Minibinder changes against Saprolegnia replication factor A protein 3

A lone arginine stood out among the phenylalanines, leucines and methionines of the binding site on the target, replication factor A protein 3 from Saprolegnia. Nothing here was measured; every structure and every effect on binding was a prediction.

Target sequence: MAEPAPAPRVNKALMASYVNRTVALVGSMESWTGNSAIVKASDGGLVTVIPAPGADYSSKFVEVIGLVQPDGSLQEFKCTSFGDNFDLGNYDKLVALMHGKFAPMFI

Starting minibinder, 88 residues: MKTFFELLIELLKELEKEGKLKNVVEEIEKKAENFEDIAKILVEKNNGNGLMIYILFKDFVKKYPDVKIDEEKFRKAAKEIIDELLKQ

Computed backbone of the complex, before any changes:
């Protein structure tokens, strides 16, 4: 059984290139607004995330797999905790490498 | 023919020998039975660097899900990316 290709990993700046596509966004929790989360992406940009029912955003760092909406928000399908100790700046370098020199292997 | 589990362990051995990872190989060989076990050990001993390596490996393997991937090509690409990420 083949698994689907991995969702492209993005920061805030890249999201406009992925409207209506599923992406992986890793970021830090900034706030909870009742029906949405604000996640600071690896480049510092703020992303509004619409959580799936039962999603757990209690960790400081999360990976959100979701659909990029035309308005720039992210509709979550899955949220994974990355805990409280994650180097988001170094992760942004990984995102850049995945979209740059090594894009044929990841995108 | 090696499994992806074996390929990951080989890469981790190389990185530890080069001083780029700390204290993971012996513990992985003793008690790791799956990728999740490796991820826990990597994060415990190396925090974000360990998680970065796991993310890279997992995404790469999912992109190339069959064994047609060239082991040498994988190791070379993974090593180049990790070296770039660990530049100080």
């Amino acid at each position: 059984m083949a698994e689907p290709a991995p969702a492209p990993r993005v920061n805030k700046a890249l999201m406009a290139s992925y409207v209506n596509r599923t992406v992986a966004l890793v970021g830090s929790m900034e706030s909870w607004t009742g029906n949405s989360a604000i996640v600071k992406a690896s480049d510092g940009g703020l992303v509004t995330v619409i959580p799936a029912p039962g999603a757990d955003y209690s960790s400081k760092f999360v990976e959100v797999i979701g659909l990029v909406q035309p308005d720039g928000s992210l509709q979550e399908f899955k949220c994974t905790s990355f805990g409280d100790n994650f180097d988001l700046g170094n992760y942004d370098k990984l995102v850049a490498l995945m979209h740059g020199k090594f894009a044929p292997m990841f995108i | 023919m090696k499994t992806f589990f074996e390929l990951l362990i080989e890469l981790l051995k190389e990185l530890e020998k080069e001083g780029k990872l700390k204290n993971v190989v012996e513990e992985i060989e003793k008690k790791a039975e799956n990728f999740e076990d490796i991820a826990k050990i990597l994060v415990e001993k190396n925090n974000g660097n360990g998680l970065m390596i796991y993310i890279l490996f997992k995404d790469f393997v999912k992109k190339y899900p069959d064994v047609k991937i060239d082991e040498e090509k994988f190791r070379k690409a993974a090593k180049e990316i990790i070296d770039e990420l660990l530049k100080q």

The binder met the site with its fourth and fifth helices. Helix 4 ran from target Phe82 and Phe86 past the arginine, Arg9, to Met105 and Phe106 in the target's C-terminal loop. Helix 5 lay against that loop and the target helix bearing Lys93, Leu94 and Leu97. Each step was made on, and compared with, the current lead, initially the starting design. All changes were in the binder.

Step 1. Phe60→Asn in helix 4 and Tyr64→Ser in the following loop were predicted to weaken binding. Phe60 had rested on target Met105 and Phe106, while Tyr64 had only grazed Pro104 and Met105. The variant could not be placed reliably on the target. Trading both rings for small polar groups may have left this greasy loop poorly covered, but neither change could be singled out.

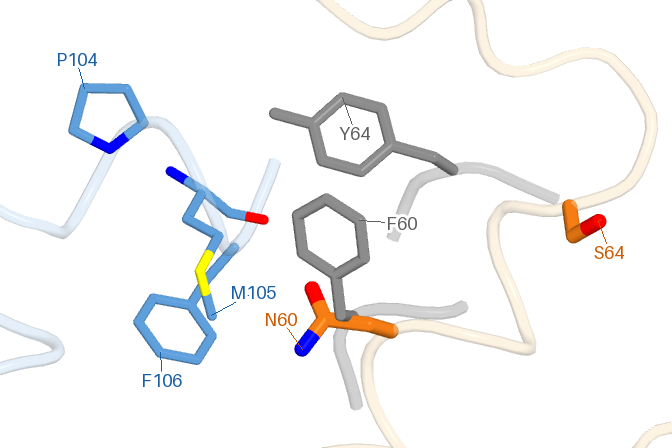
Phe60→Asn and Tyr64→Ser near target Pro104, Met105 and Phe106, with old side chains gray, new ones orange and target residues blue. The close-ups each come from a single predicted structure, whose polar contacts are dashed; the text goes by what most predictions agree on, which may be fewer bonds.

Step 2. With Ile81→Val in helix 5, predicted affinity fell. Ile81 had fitted against the rings of target Phe102 and Phe106. Valine is also branched and nonpolar but is a carbon smaller, so it probably filled that space less well, although there was no dependable model of the complex to confirm this.

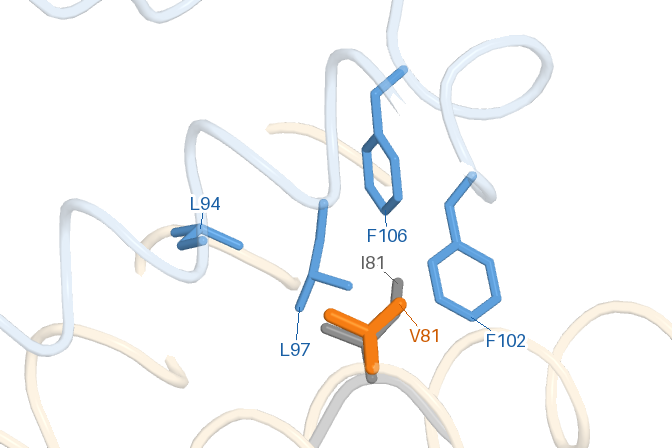
Ile81→Val beside target Leu94, Leu97, Phe102 and Phe106.

Step 3. Pairing Asp59→Arg in helix 4 with Leu85→Met in helix 5 lowered predicted affinity. Asp59 had formed a salt bridge with target Arg9, and Leu85 had lain against Lys93, Leu94 and Leu97. How the variant would sit was uncertain. A positive charge facing Arg9 could have been repelled, and flexible methionine could have fitted the target helix less snugly than leucine.

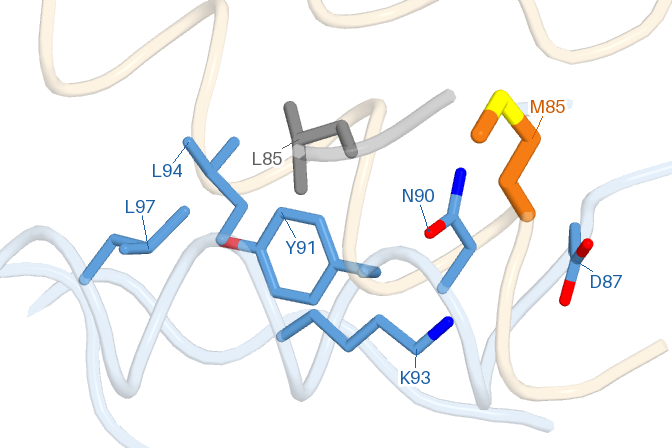
Leu85→Met, overlaid on the earlier design's pose, near target Asn90, Lys93, Leu94 and Leu97.

Step 4. Leu51→Ile and Leu56→Arg, both in helix 4, made predicted affinity fall sharply. Leu51 had contacted target Phe82 and Phe86, and Leu56 had contacted Phe106. No trustworthy arrangement emerged for the variant. Burying a charge beside an aromatic patch was a plausible cost, though the shifted branch of isoleucine might also have contributed.

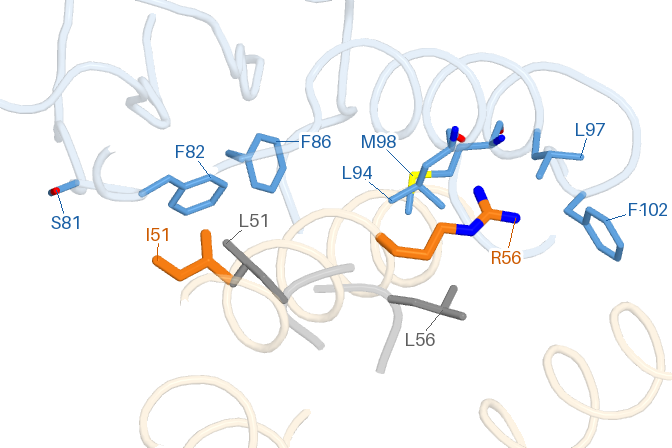
Leu51→Ile and Leu56→Arg, superimposed on the earlier design's pose, with target Phe82, Phe86, Leu94, Met98 and Phe102.

Step 5. Leu85→Pro, near the end of helix 5, was predicted to weaken binding. The leucine had reached target Lys93, Leu94 and Leu97; the proline's contacts could not be assigned with confidence. Proline has less reach and lacks the backbone amide hydrogen that a helix uses, so it may have both reduced packing and frayed the helix.

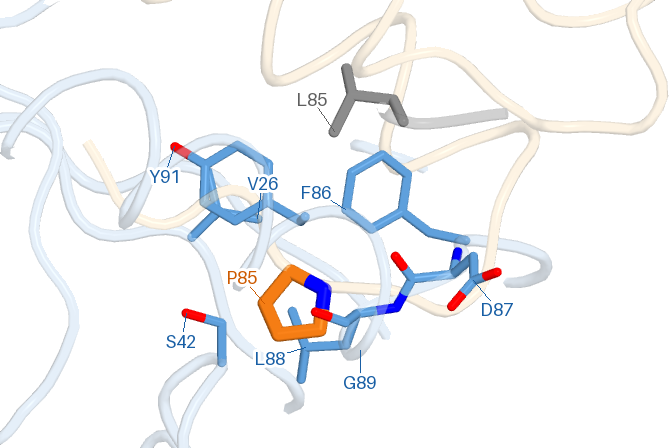
Leu85→Pro, laid over the earlier design's pose, with target Phe86, Asp87, Leu88, Gly89 and Tyr91.

Step 6. After Asp59→Met and Leu85→Phe, predicted affinity dropped. Methionine could not reproduce the charge pairing with target Arg9, and a rigid ring may have been awkward against Lys93, Leu94 and Leu97. The variant's placement was too doubtful to separate these ideas. The starting design remained the current lead.

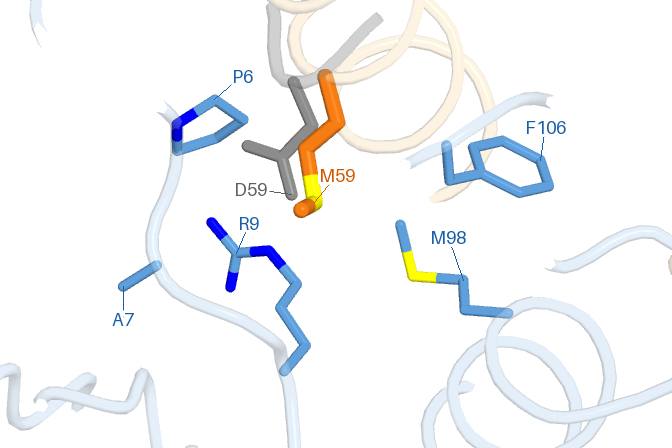
Asp59→Met among target Pro6, Ala7, Arg9, Met98 and Phe106.

Step 7. Asn49→Leu, early in helix 4, raised predicted affinity. Asn49 had only brushed target Asn90, and the leucine made no consistent target contact. Elsewhere, binder Val43 gained packing against target Phe82, and binder Asn46 settled against Asn85 with a hydrogen bond. Leucine favors helices more than asparagine does, so it may have helped indirectly by steadying this region. The variant became the current lead.

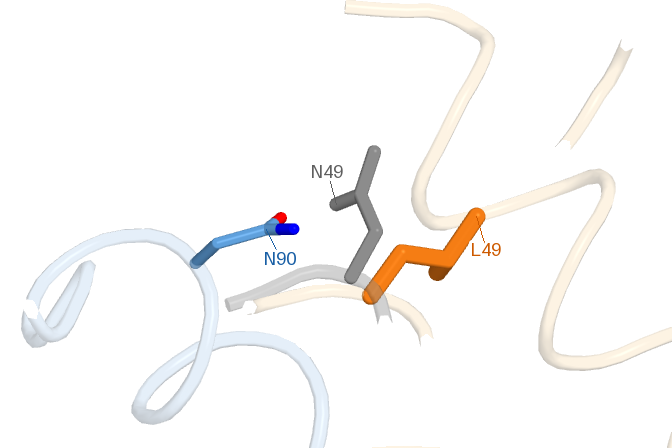
Asn49→Leu near target Asn90.

Step 8. Leu51→Gly was predicted to weaken binding. Leucine's packing against target Phe82 and Phe86 vanished, as did the hydrogen bond and packing between binder Asn46 and target Asn85. Binder Ile55 picked up target Leu94, but this apparently did not make up for the uncovered rings. Glycine may also have loosened helix 4.

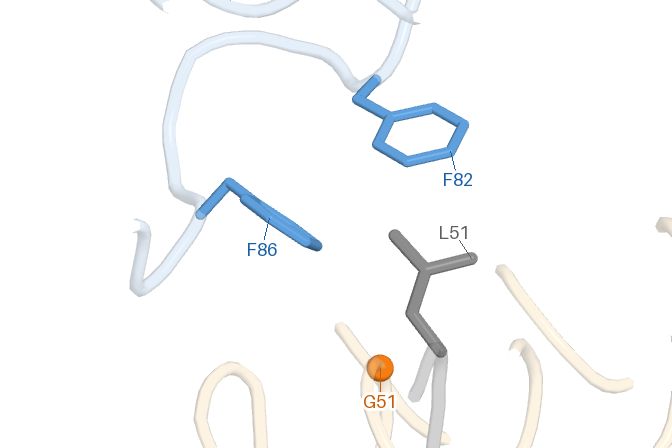
Leu51→Gly facing target Phe82 and Phe86.

Step 9. With Tyr64→Asn in the loop after helix 4, predicted affinity rose. In the current lead, Tyr64 had hydrogen-bonded to the backbone of target Pro104 and leaned on Met105; asparagine only skimmed Met105. Binder Lys63 also lost contact with Met105, while the backbone of binder Leu85 gained a hydrogen bond to target Asn90. The local contacts did not explain the gain, though the distant bond suggested a small reseating. Asn64 was carried forward alongside Leu49.

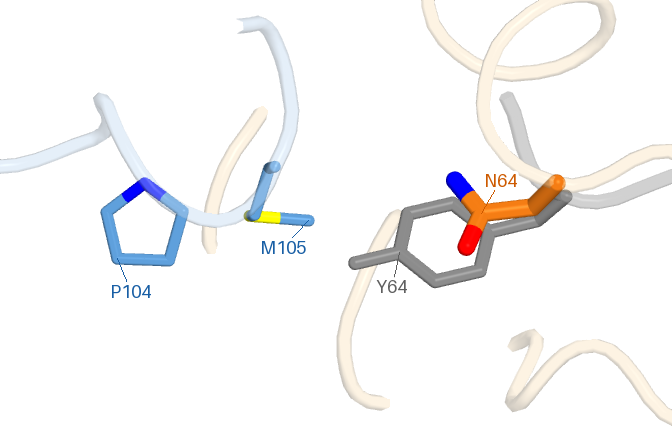
Tyr64→Asn next to target Pro104 and Met105.

Step 10. Together, Leu56→Gln and Ile81→Tyr were predicted to weaken binding greatly. Leu56 had touched target Leu94 and Phe106, and Ile81 had touched Phe102 and Phe106, so the two helices converged on one nonpolar patch. The variant had no reliable bound model. A polar amide and a bulky phenol probably suited that patch poorly, but their shares of the loss were unknown.

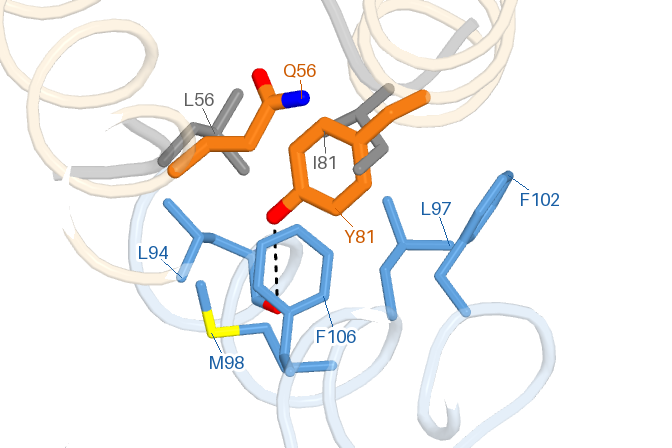
Ile81→Tyr and Leu56→Gln with target Leu94, Leu97, Met98, Phe102 and Phe106.

Step 11. Lys63→Phe, at the end of helix 4, left predicted affinity about level. Lysine had contacted target Pro6 and Ile107 and hydrogen-bonded to the Ile107 backbone. Phenylalanine gave up that bond but spread over Pro6, Ala7, Pro8, Phe106 and Ile107. Binder Lys73 gained target Met105, and binder Lys62 lost Pro6. Broader packing seemed only to offset the losses, and the change was not kept.

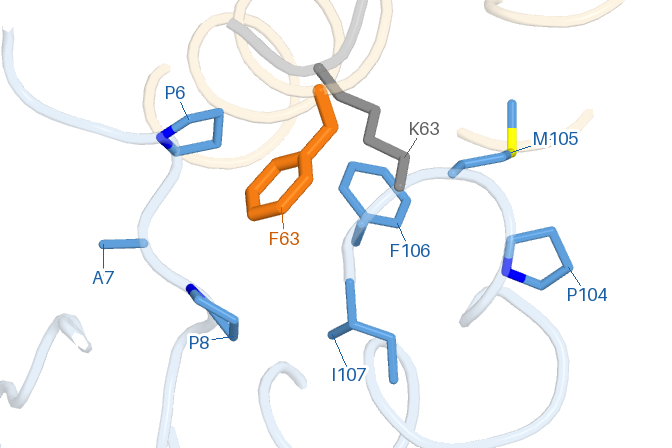
Lys63→Phe amid target Pro6, Ala7, Pro8, Phe106 and Ile107.

Step 12. Phe60→Ala made little difference to predicted affinity. The ring had rested on target Met105, whereas alanine scarcely reached Met105 or Phe106. A large side chain here therefore appeared dispensable, at least in the current lead, which retained Phe60.

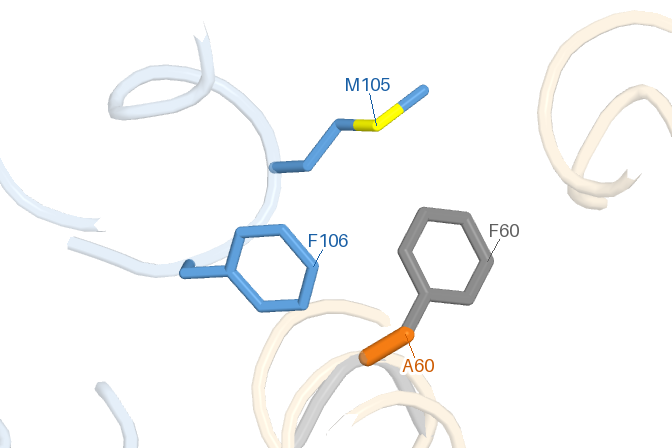
Phe60→Ala opposite target Met105 and Phe106.

Step 13. With Asp59→Thr and, in helix 5, Lys87→Val, predicted affinity held roughly steady. Threonine replaced the salt bridge to target Arg9 with a hydrogen bond and preserved packing against Met98 and Phe106. Position 87 had no lasting target contact in either form. Binder Phe60 gained target Phe106, while binder Leu56 lost Leu94. A neutral hydrogen-bonding partner thus seemed adequate for Arg9, but neither change was adopted.

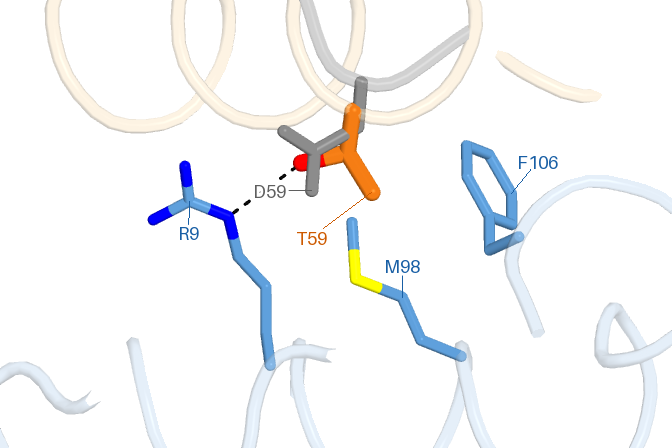
Asp59→Thr beside target Arg9, Met98 and Phe106.

Step 14. Val43→Phe in helix 3 was predicted to leave binding essentially unchanged. Both side chains lay against target Phe82. With the larger one, binder Leu51 lost Phe82 and Phe86, and binder Ile55 shifted from Phe82 to Phe86 and Leu94. The ring appeared to displace its neighbors from a surface they had already covered, and Val43 stayed.

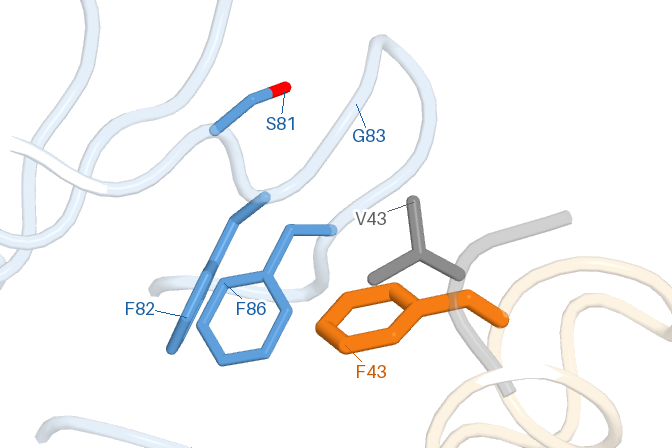
Val43→Phe near target Ser81, Phe82, Gly83 and Phe86.

Step 15. Leu51→Ala, combined with Glu84→Leu in helix 5, brought a steep fall in predicted affinity. Alanine lost target Phe82 and hardly reached Phe86. Leu84 contacted target Leu97 as glutamate had, but the backbone hydrogen bond from binder Leu85 to target Asn90 disappeared. The uncovered rings echoed step 8, although the greater loss here could have involved either change.

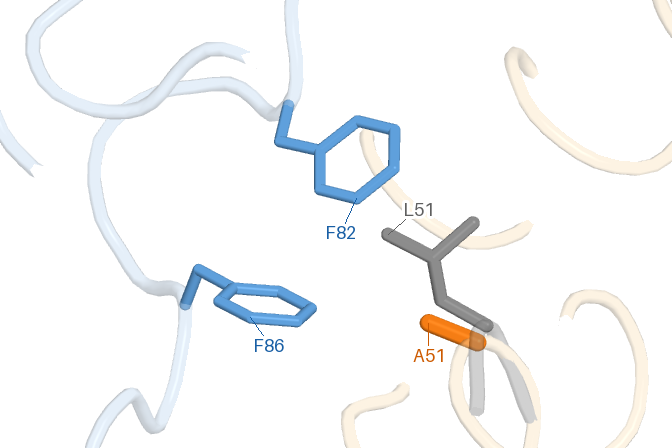
Leu51→Ala in front of target Phe82 and Phe86.

Step 16. Leu56→Tyr alone was predicted to weaken binding severely. Leucine had spanned target Leu94 and Phe106; tyrosine kept only Phe106. Binder Phe60 gained Phe106, but binder Leu85 lost its packing against target Asn90. The long, hydroxyl-tipped ring probably fitted badly in a space suited to a compact aliphatic group, a reading consistent with the arginine and glutamine variants.

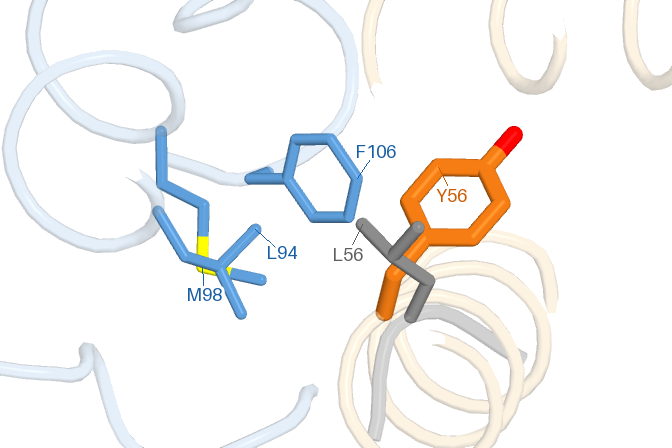
Leu56→Tyr among target Leu94, Met98 and Phe106.

Step 17. When Ala77→Lys was introduced in helix 5, predicted affinity fell. Alanine had nestled against target Phe102 and Met105, while lysine touched only Met105. Binder Ile81 gained Met105 and binder Leu85 gained Leu97. However, binder Glu80 lost its salt bridge to target Lys101, Leu56 its contact with target Leu94, and Leu85 its backbone bond to target Asn90. The longer side chain may have nudged the helix out of position.

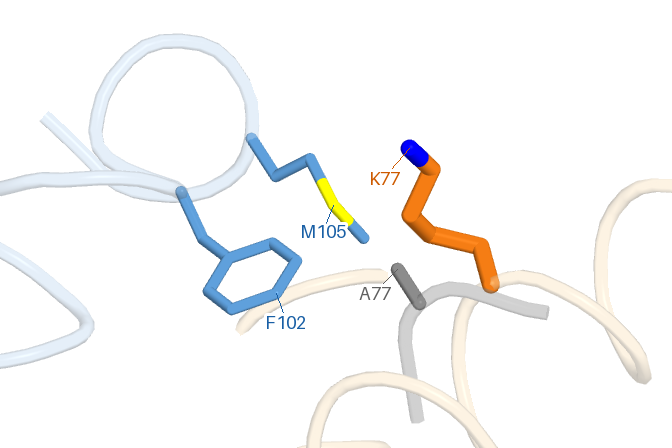
Ala77→Lys against target Phe102 and Met105.

Step 18. Leu11→Glu in helix 1 and Phe60→Tyr were jointly predicted to strengthen binding. Neither residue at position 11 made a persistent target contact, and Tyr60 rested on target Met105 as phenylalanine had. These contacts offered no explanation, and neither change could be credited alone. Both entered the current lead.

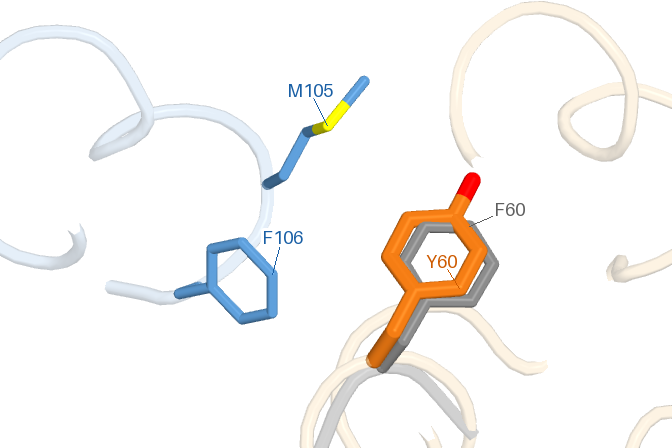
Phe60→Tyr alongside target Met105 and Phe106.

The design from step 18 was the best overall, carrying Leu11→Glu, Asn49→Leu, Phe60→Tyr and Tyr64→Asn. Its predicted affinity was far above that of the start, and its interface was modelled with confidence.

Final sequence: MKTFFELLIEELKELEKEGKLKNVVEEIEKKAENFEDIAKILVEKNNGLGLMIYILFKDYVKKNPDVKIDEEKFRKAAKEIIDELLKQ

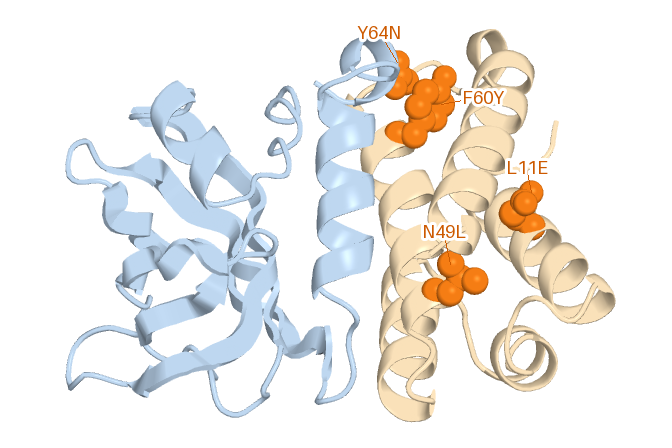
The whole final complex, with the target pale blue, the binder pale orange and side chains that differ from the start as orange spheres.

The predictions favored a center of medium-sized aliphatic side chains: binder Leu51 on target Phe82 and Phe86, Leu56 on target Phe106, Ile81 on target Phe102 and Phe106, and Leu85 on target Asn90, Lys93 and Leu94. Every variant that altered one of these lost predicted affinity, although many carried a second change. Binder Met52 and Ile55 extended this surface but were never varied. At position 77, small alanine was preferred to lysine against target Phe102 and Met105.

Around that center, the models favored a polar partner for target Arg9 at binder position 59, either aspartate or apparently threonine. The final model also joined binder Asn46 to target Asn85 and binder Glu80 to target Lys101. Predicted gains came from outside the center: leucine at 49, asparagine at 64, which finally hydrogen-bonded to the backbone of target Met105, and Tyr60 together with Glu11. Added rings at 43 and 63 brought no predicted benefit. The predictions argued against shrinking Leu51 or Ile81, placing bulky or polar groups at 56, putting a long charged side chain at 77 or proline at 85 and, less certainly, facing target Arg9 with a positive charge at 59.